The target was probable prefoldin subunit 6 from Eumetazoa, possibly a single domain of it.

Target sequence: MTEEIQMNLKTEMDKYKQVERDYHKALSQRQQLDGQLNENIAVKKELDLLKSQDDVFKLIGPVLIKQDLEEAKQNVSKRMEYISSELKRVEELIASLDKKQDMHQETLEKYQQMFQQAQIKASLNQPKA

Starting nanobody, numbered sequentially along the chain: DVQLVESGGGSVQAGGSLRLSCAASGRTVRKYVMAWFRQAPGKEREFVVAINALLGETSYADSVKGRFTISVDNAKDTVYLQMNSLKPEDTAVYYCAAGRFWSADENYYEYWGLGTQVTVSS

Co-folded model of the target and the binder:
Amino acid sequence: MTEEIQMNLKTEMDKYKQVERDYHKALSQRQQLDGQLNENIAVKKELDLLKSQDDVFKLIGPVLIKQDLEEAKQNVSKRMEYISSELKRVEELIASLDKKQDMHQETLEKYQQMFQQAQIKASLNQPKA
Amino acid sequence: DVQLVESGGGSVQAGGSLRLSCAASGRTVRKYVMAWFRQAPGKEREFVVAINALLGETSYADSVKGRFTISVDNAKDTVYLQMNSLKPEDTAVYYCAAGRFWSADENYYEYWGLGTQVTVSS
């Protein structure tokens, strides 16, 4: 009985720690995406300051190629839209992991209480040496 | 929202002791990994200790190991830092932090207190 509770506790601790690893991974991914989004916001601000006849160039390998200003704005906006979509997906994953962790925490608390109660019963039935 | 309030800071002579408290809101100590960080003037904030009360796991920075002890009171939703054998090098603002999972990297902690000053004189 006490051994069964200990095994259940160990199994649930392993599940808790797996969620911990997944959560760290998701937080790191969110940080990267936030950084990428901020970079593109800054680029978009610079492009929005330019007039329609201003020249914009893109470096492709060793070659500098003239780019249409409106096409450059659209490309940055498409990248921002993609990054924002990925951020939404990662935020949903984080919310899901939070819910999983809450469930594991509740189950761990339950097993810890059961184990504590079993130990109290064992100490009250304590034989002499 | 999690709110963290530190207390117990003050001035002591080298070799003395202080006990810091971090009062949390609403079952925070059970749900989160609780940590202490400190920042000396002109230095970056550094990790001191963390505890996962649910798993009973603690991790101490090498510089405080054996001198500092972290503990929790789940009923009061409060974390304590017992600081013994204090040195002038321990002088800093001490911050309580909470995160979903433990790390020595401050960037993984979502909630922070305003800090409490600890001063250790020679």

All structures and effects on binding described here were computed rather than measured.

## Candidate 1

Leu55Tyr + Tyr108Phe was predicted to strongly destabilize the complex relative to the parent (the best design so far, here the starting nanobody). In the parent, Leu55 of CDR2 lay against target Met13, Tyr16 and Lys17, and Tyr108 of CDR3 against target Leu27. The candidate could not be placed reliably on the target, and the effects of the two substitutions could not be separated.

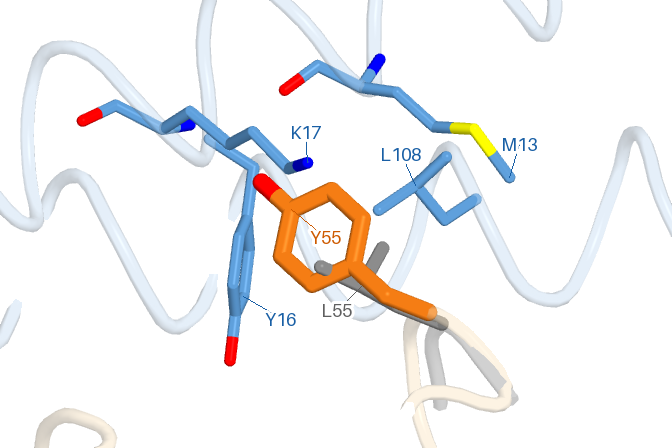
Leu55Tyr overlaid on the parent's pose, with the old side chain in gray, the new one in orange, and target Met13, Tyr16, Lys17 and Leu108 in blue. Dashes in these pictures mark polar contacts in a single prediction; some don't hold up in repeat predictions, and the text doesn't count them.

## Candidate 2

Leu54Ile + Phe101Met was predicted to be deleterious. Leu54 of CDR2 had contacted target Tyr16, Gln105 and Leu108 and made a backbone hydrogen bond to Gln112. Phe101 of CDR3 had covered target Val19, Glu20, Tyr23, His24 and Gln101. Both replacements were hydrophobic, yet no dependable binding mode emerged, suggesting that shape mattered at one or both sites.

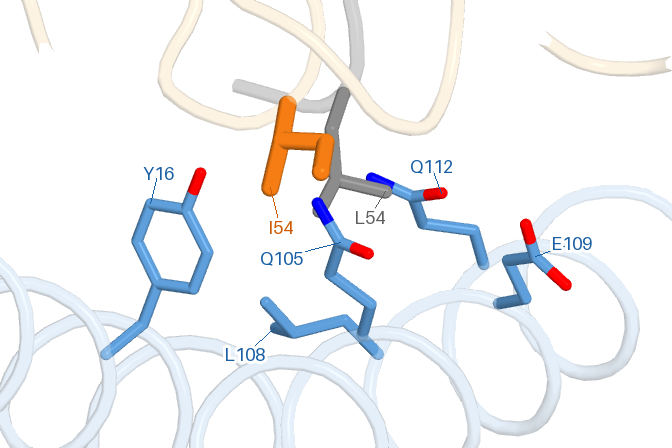
Leu54Ile with target Tyr16, Gln105, Leu108 and Gln112.

## Candidate 3

Lys31Gln, in CDR1, was predicted to be severely damaging. The lysine had made a backbone hydrogen bond to target Gln105, whereas the candidate's placement was uncertain. Glutamine could in principle keep such a bond, so the loss may instead reflect removal of a positive charge near target Asp102.

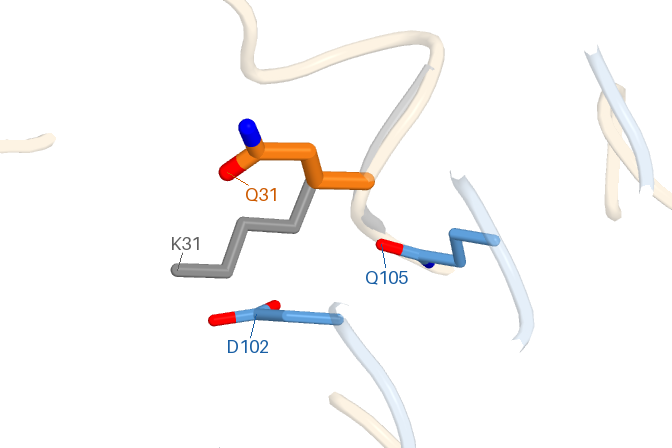
Lys31Gln overlaid on the parent's pose, beside target Asp102 and Gln105.

## Candidate 4

A large destabilization was predicted for Leu54Asn + Tyr108Val, and its contacts could not be assigned. Asparagine put a polar amide where the binder had met target Tyr16 and Leu108, while valine shortened the side chain that had reached target Leu27. Either change could have cost nonpolar packing.

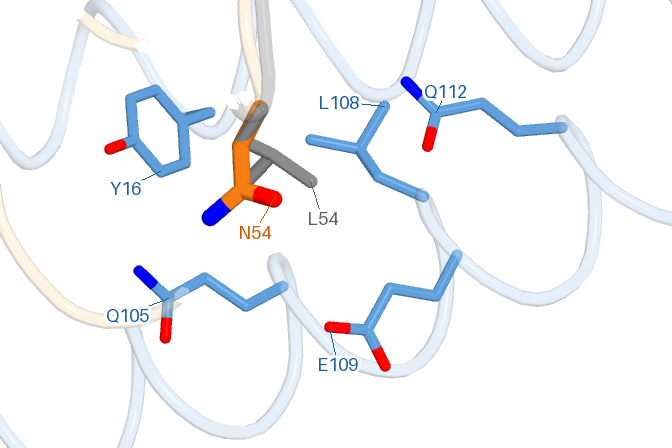
Leu54Asn superimposed on the parent's pose, among target Tyr16, Gln105 and Leu108.

## Candidate 5

Leu54Gln alone was predicted to be highly deleterious, and it gave no well-defined complex. This single substitution suggested that the patch around target Tyr16 and Leu108 favors a nonpolar partner, since an amide is costly to bury without compensating hydrogen bonds.

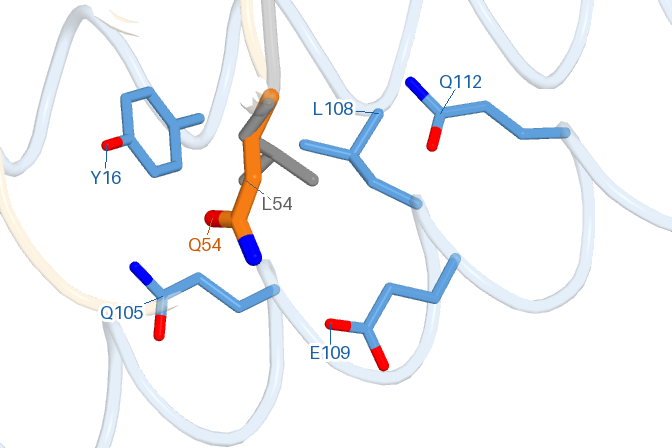
Leu54Gln overlaid on the parent's pose, with target Tyr16, Gln105 and Leu108.

## Candidate 6

Phe101Leu + Glu110Arg, both in CDR3, was predicted to stabilize the complex. Leucine kept the contacts with target Glu20, Tyr23 and His24, gave up Val19 and Gln101, and gained Leu27. Binder residue 110 stayed peripheral, grazing target Tyr23 as glutamate and Asp98 as arginine. A better fit against the helix, a more suitable charge near that aspartate, or both may have contributed. This candidate became the parent.

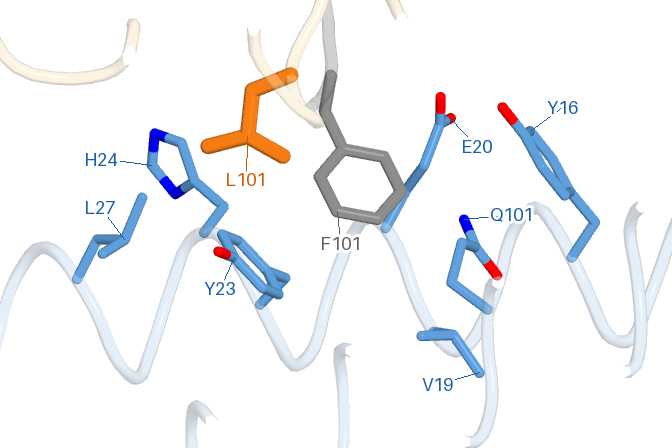
Phe101Leu with target Val19, Glu20, Tyr23, His24, Leu27 and Gln101.

## Candidate 7

The CDR2 substitution Asn52Tyr was predicted to be damaging. Asparagine had only brushed target Tyr16 and Glu20, whereas tyrosine rested on Tyr16 and hydrogen-bonded to both Tyr16 and Gln105. However, binder Leu54 lost its contact with target Leu108. The larger ring may have disturbed neighboring packing that was worth more than the new bonds.

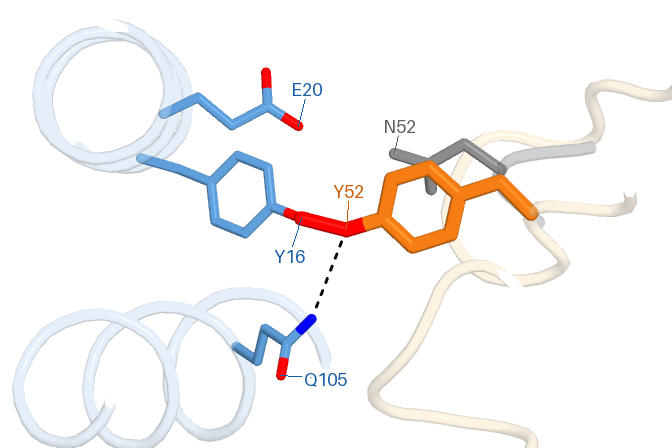
Asn52Tyr beside target Tyr16, Glu20 and Gln105.

## Candidate 8

Leu55Ile was predicted to be neutral. Isoleucine met target Met13 and Tyr16 as leucine did in the parent, consistent with a site that accepts either isomer. A new hydrogen bond from binder Asn52 to target Tyr16 brought no evident advantage, and the parent was retained.

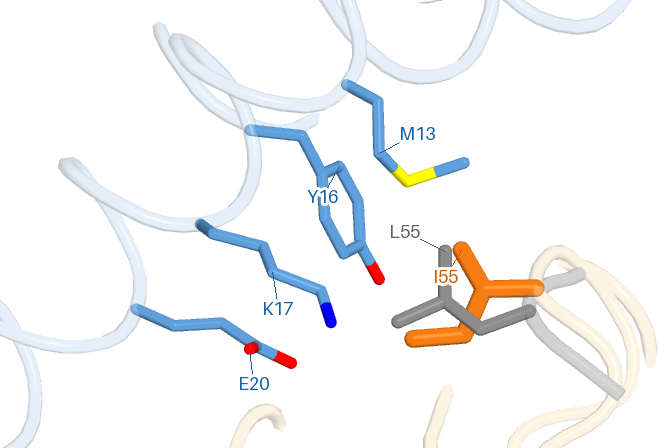
Leu55Ile with target Met13, Tyr16, Lys17 and Glu20.

## Candidate 9

Leu54Ser + Leu101Asp was predicted to destabilize the complex greatly, leaving the binding geometry unresolved. The binder lost two leucines that had supplied packing, one around target Tyr16 and the other around Tyr23 and Leu27. Aspartate may also have been repelled by target Glu20, although neither substitution was tested alone.

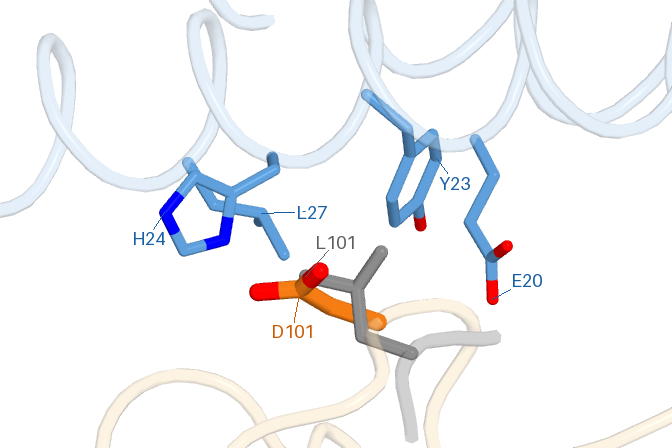
Leu101Asp with target Glu20, Tyr23, His24 and Leu27.

## Candidate 10

Tyr108Phe + Arg110Gln was predicted to be tolerated, with no net gain, and was not carried forward. Phenylalanine kept the parent's contacts with target His24 and Leu27 and added Ser28. Binder Gln110 traded a marginal contact with target Asp98 for a hydrogen bond to Tyr23, and binder Asn52 bonded to target Tyr16. The hydroxyl of binder Tyr108 thus appeared dispensable, which pointed tentatively to Leu55Tyr as the liability in candidate 1.

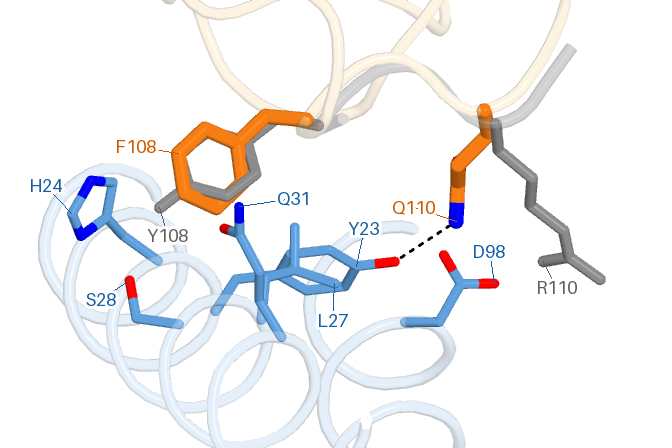
Tyr108Phe + Arg110Gln with target Tyr23, His24, Leu27, Ser28 and Asp98.

## Candidate 11

For Arg30Gly + Tyr32His + Leu54Gln, the predicted effect was strongly deleterious, and no credible arrangement was found. Arg30 of CDR1 had formed a salt bridge with target Glu109 and a backbone hydrogen bond to Gln105, while binder Tyr32 had no persistent contact. Leu54Gln, already unfavorable alone in an earlier parent, could have been enough to explain the result.

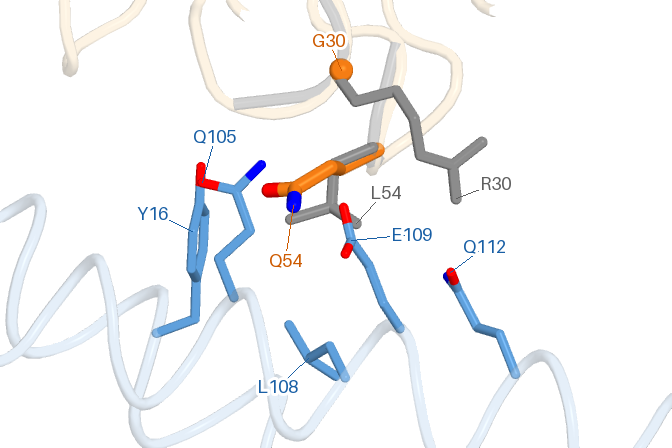
Arg30Gly + Leu54Gln overlaid on the parent's pose, near target Tyr16, Gln105, Leu108 and Glu109.

## Candidate 12

Met34Ile + Asp105Asn + Asn107Ala was predicted to be beneficial. In CDR3, Asn105 hydrogen-bonded to target Gln31, where aspartate had made no lasting contact. Binder Ala107 settled against the same glutamine, which asparagine had only skimmed, and made a backbone hydrogen bond to target Arg30. Binder Tyr108 also gained target Ser28, while residue 34 of CDR1 stayed outside the interface. Less charge and bulk may have let CDR3 approach the helix more closely, but no substitution could be credited individually. All three entered the parent.

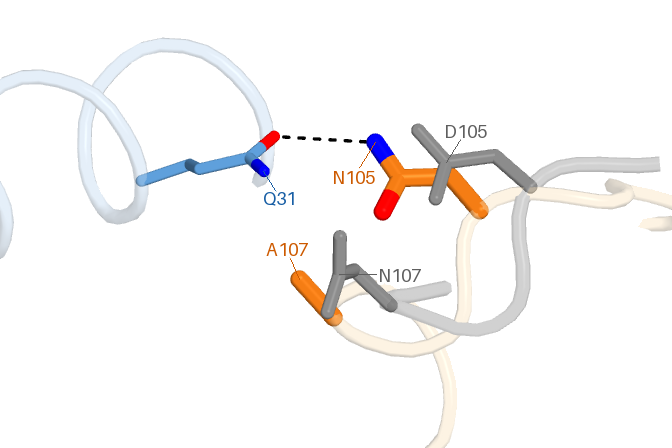
Asp105Asn + Asn107Ala beside target Gln31.

## Candidate 13

Trp102Asn, in CDR3, was predicted to be advantageous and was carried forward. Neither residue engaged the target consistently, so the contacts did not explain the gain. An indirect effect on loop conformation was one possibility.

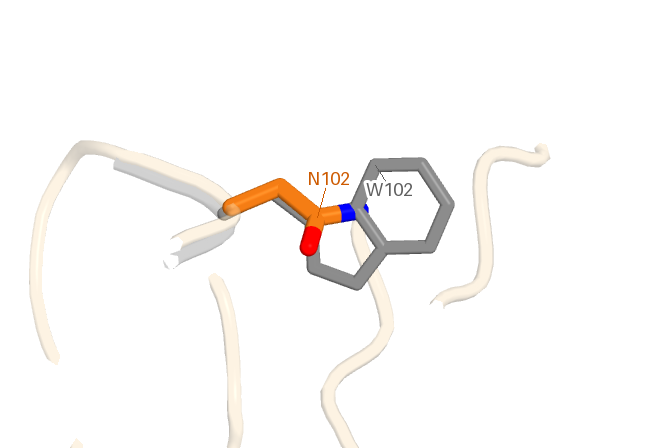
Trp102Asn, with no target residue near enough to be drawn.

## Candidate 14

Tyr108Leu was predicted to destabilize the complex. Leucine still reached target His24 and Leu27, but not Ser28. Elsewhere in CDR3, Leu101 lost target Leu27, Asn105 lost its bond to target Gln31, and Ala107 no longer packed against that glutamine. A backbone hydrogen bond from binder Leu54 to target Gln112 did not compensate. The aromatic ring may therefore help hold the whole loop in position.

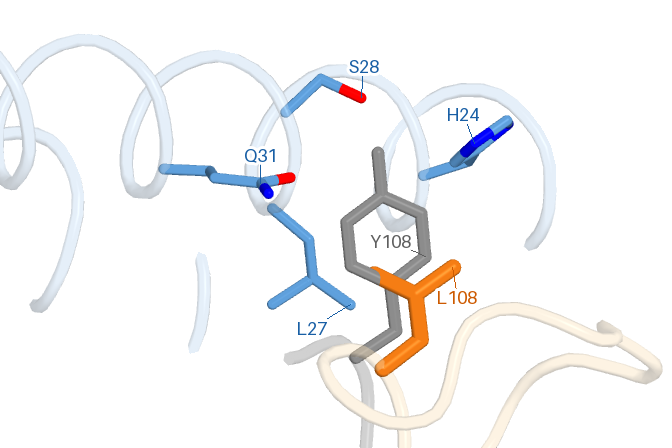
Tyr108Leu with target His24, Leu27, Ser28 and Gln31.

## Candidate 15

Arg30Leu + Arg100Tyr + Asn105Lys was predicted to be very damaging, and its orientation on the target was indeterminate. Arg100 of CDR3 had lain against target Tyr23 and Gln101 and formed salt bridges with Asp98 and Asp102, which tyrosine cannot reproduce. The substitutions also replaced the binder's partners for target Glu109 and Gln31. Lost charge pairing was a plausible cause, though it was not isolated.

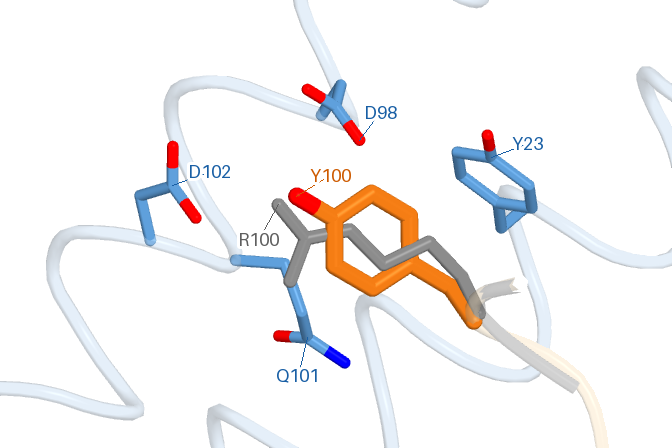
Arg100Tyr superimposed on the parent's pose, among target Tyr23, Asp98, Gln101 and Asp102.

## Candidate 16

Severe destabilization was predicted for Arg30Val + Lys31Asp + Leu55Val. The original residues had engaged target Glu109, Gln105 and the Met13/Tyr16 patch, respectively. The modelled nanobody now sat differently, with its Asp31 forming a salt bridge to target Lys45, and its Val30 and Val55 grazing target Lys45 and Lys44. Making CDR1 more negative may have disfavored the original, acidic site.

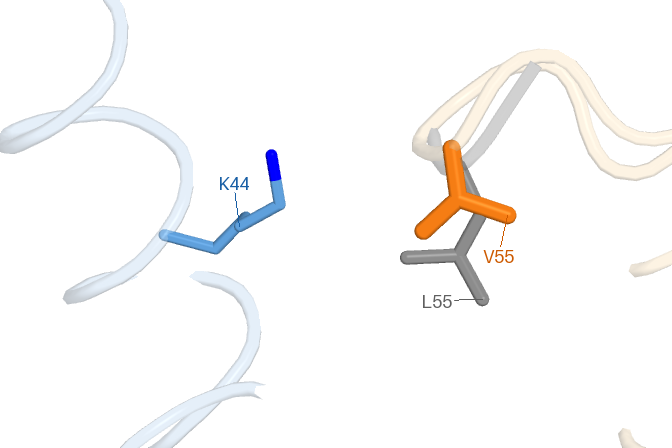
Leu55Val near target Lys44, with the parent overlaid on the new pose.

## Candidate 17

Leu55Met was predicted to be neutral and was not adopted. Methionine preserved the packing against target Met13 and Tyr16. As with isoleucine, a nonpolar side chain of roughly leucine's size appeared sufficient.

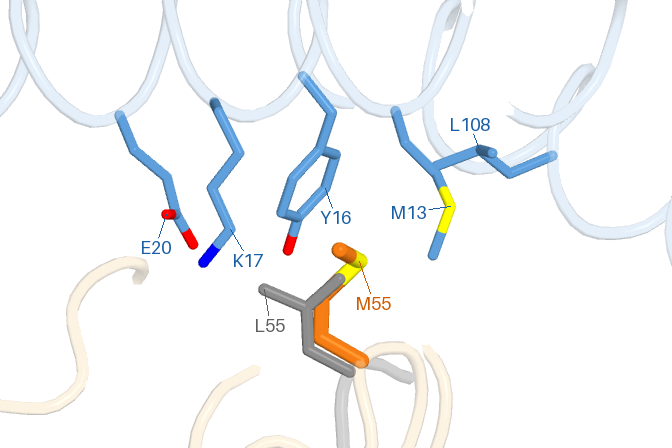
Leu55Met with target Met13, Tyr16, Lys17, Glu20 and Leu108.

## Candidate 18

Arg30Leu alone was predicted to be tolerated without benefit, leaving the parent unchanged. Packing against target Glu109 replaced the salt bridge, and binder Leu54 gained a backbone hydrogen bond to target Gln112. That salt bridge therefore seemed dispensable, implicating Arg100Tyr, Asn105Lys or both in the loss predicted for candidate 15.

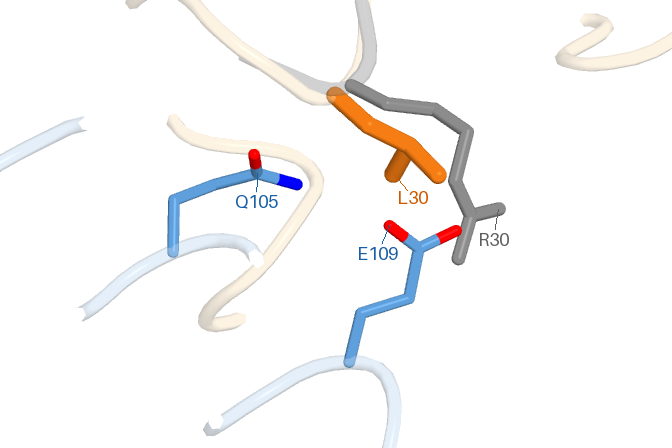
Arg30Leu beside target Gln105 and Glu109.

## Final design and target preferences

The best design was candidate 13, carrying Met34Ile + Phe101Leu + Trp102Asn + Asp105Asn + Asn107Ala + Glu110Arg. It was predicted to form a far more stable complex than the starting nanobody, with moderate confidence in the modelled interface.

Final sequence: DVQLVESGGGSVQAGGSLRLSCAASGRTVRKYVIAWFRQAPGKEREFVVAINALLGETSYADSVKGRFTISVDNAKDTVYLQMNSLKPEDTAVYYCAAGRLNSANEAYYRYWGLGTQVTVSS

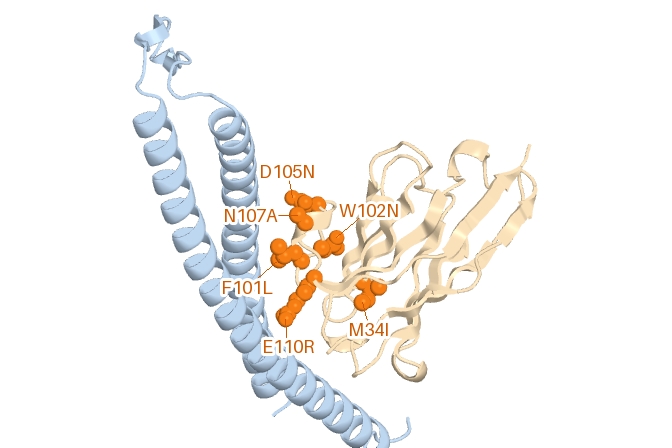
The final complex, with the target in pale blue, the binder in pale orange and side chains that differ from the start as orange spheres.

On this helical surface, the predictions favored nonpolar packing in two areas. Around target Met13 and Tyr16, they favored leucine at binder position 54 and accepted leucine, isoleucine or methionine at 55. Along target Glu20 to Ser28, they favored leucine at binder position 101 and an aromatic ring at 108. Neutral Asn105 and small Ala107 extended the binder's reach to target Arg30 and Gln31, although these, like Leu101, were introduced only in combinations.

Charge pairing appeared to support this packing. Binder Arg100 paired with target Asp98 and Asp102, and binder Glu57, which was never varied, with target Lys17. Lysine was strongly preferred to glutamine at binder position 31, whereas position 30 did not need its charge. Outside the contacts, asparagine was favored over tryptophan at binder position 102.

The predictions argued against a polar residue at binder position 54, loss of the lysine at 31, tyrosine at 52 and leucine at 108. On the weaker evidence of combined substitutions, they also disfavored tyrosine at 55 or 100 and aspartate at 101.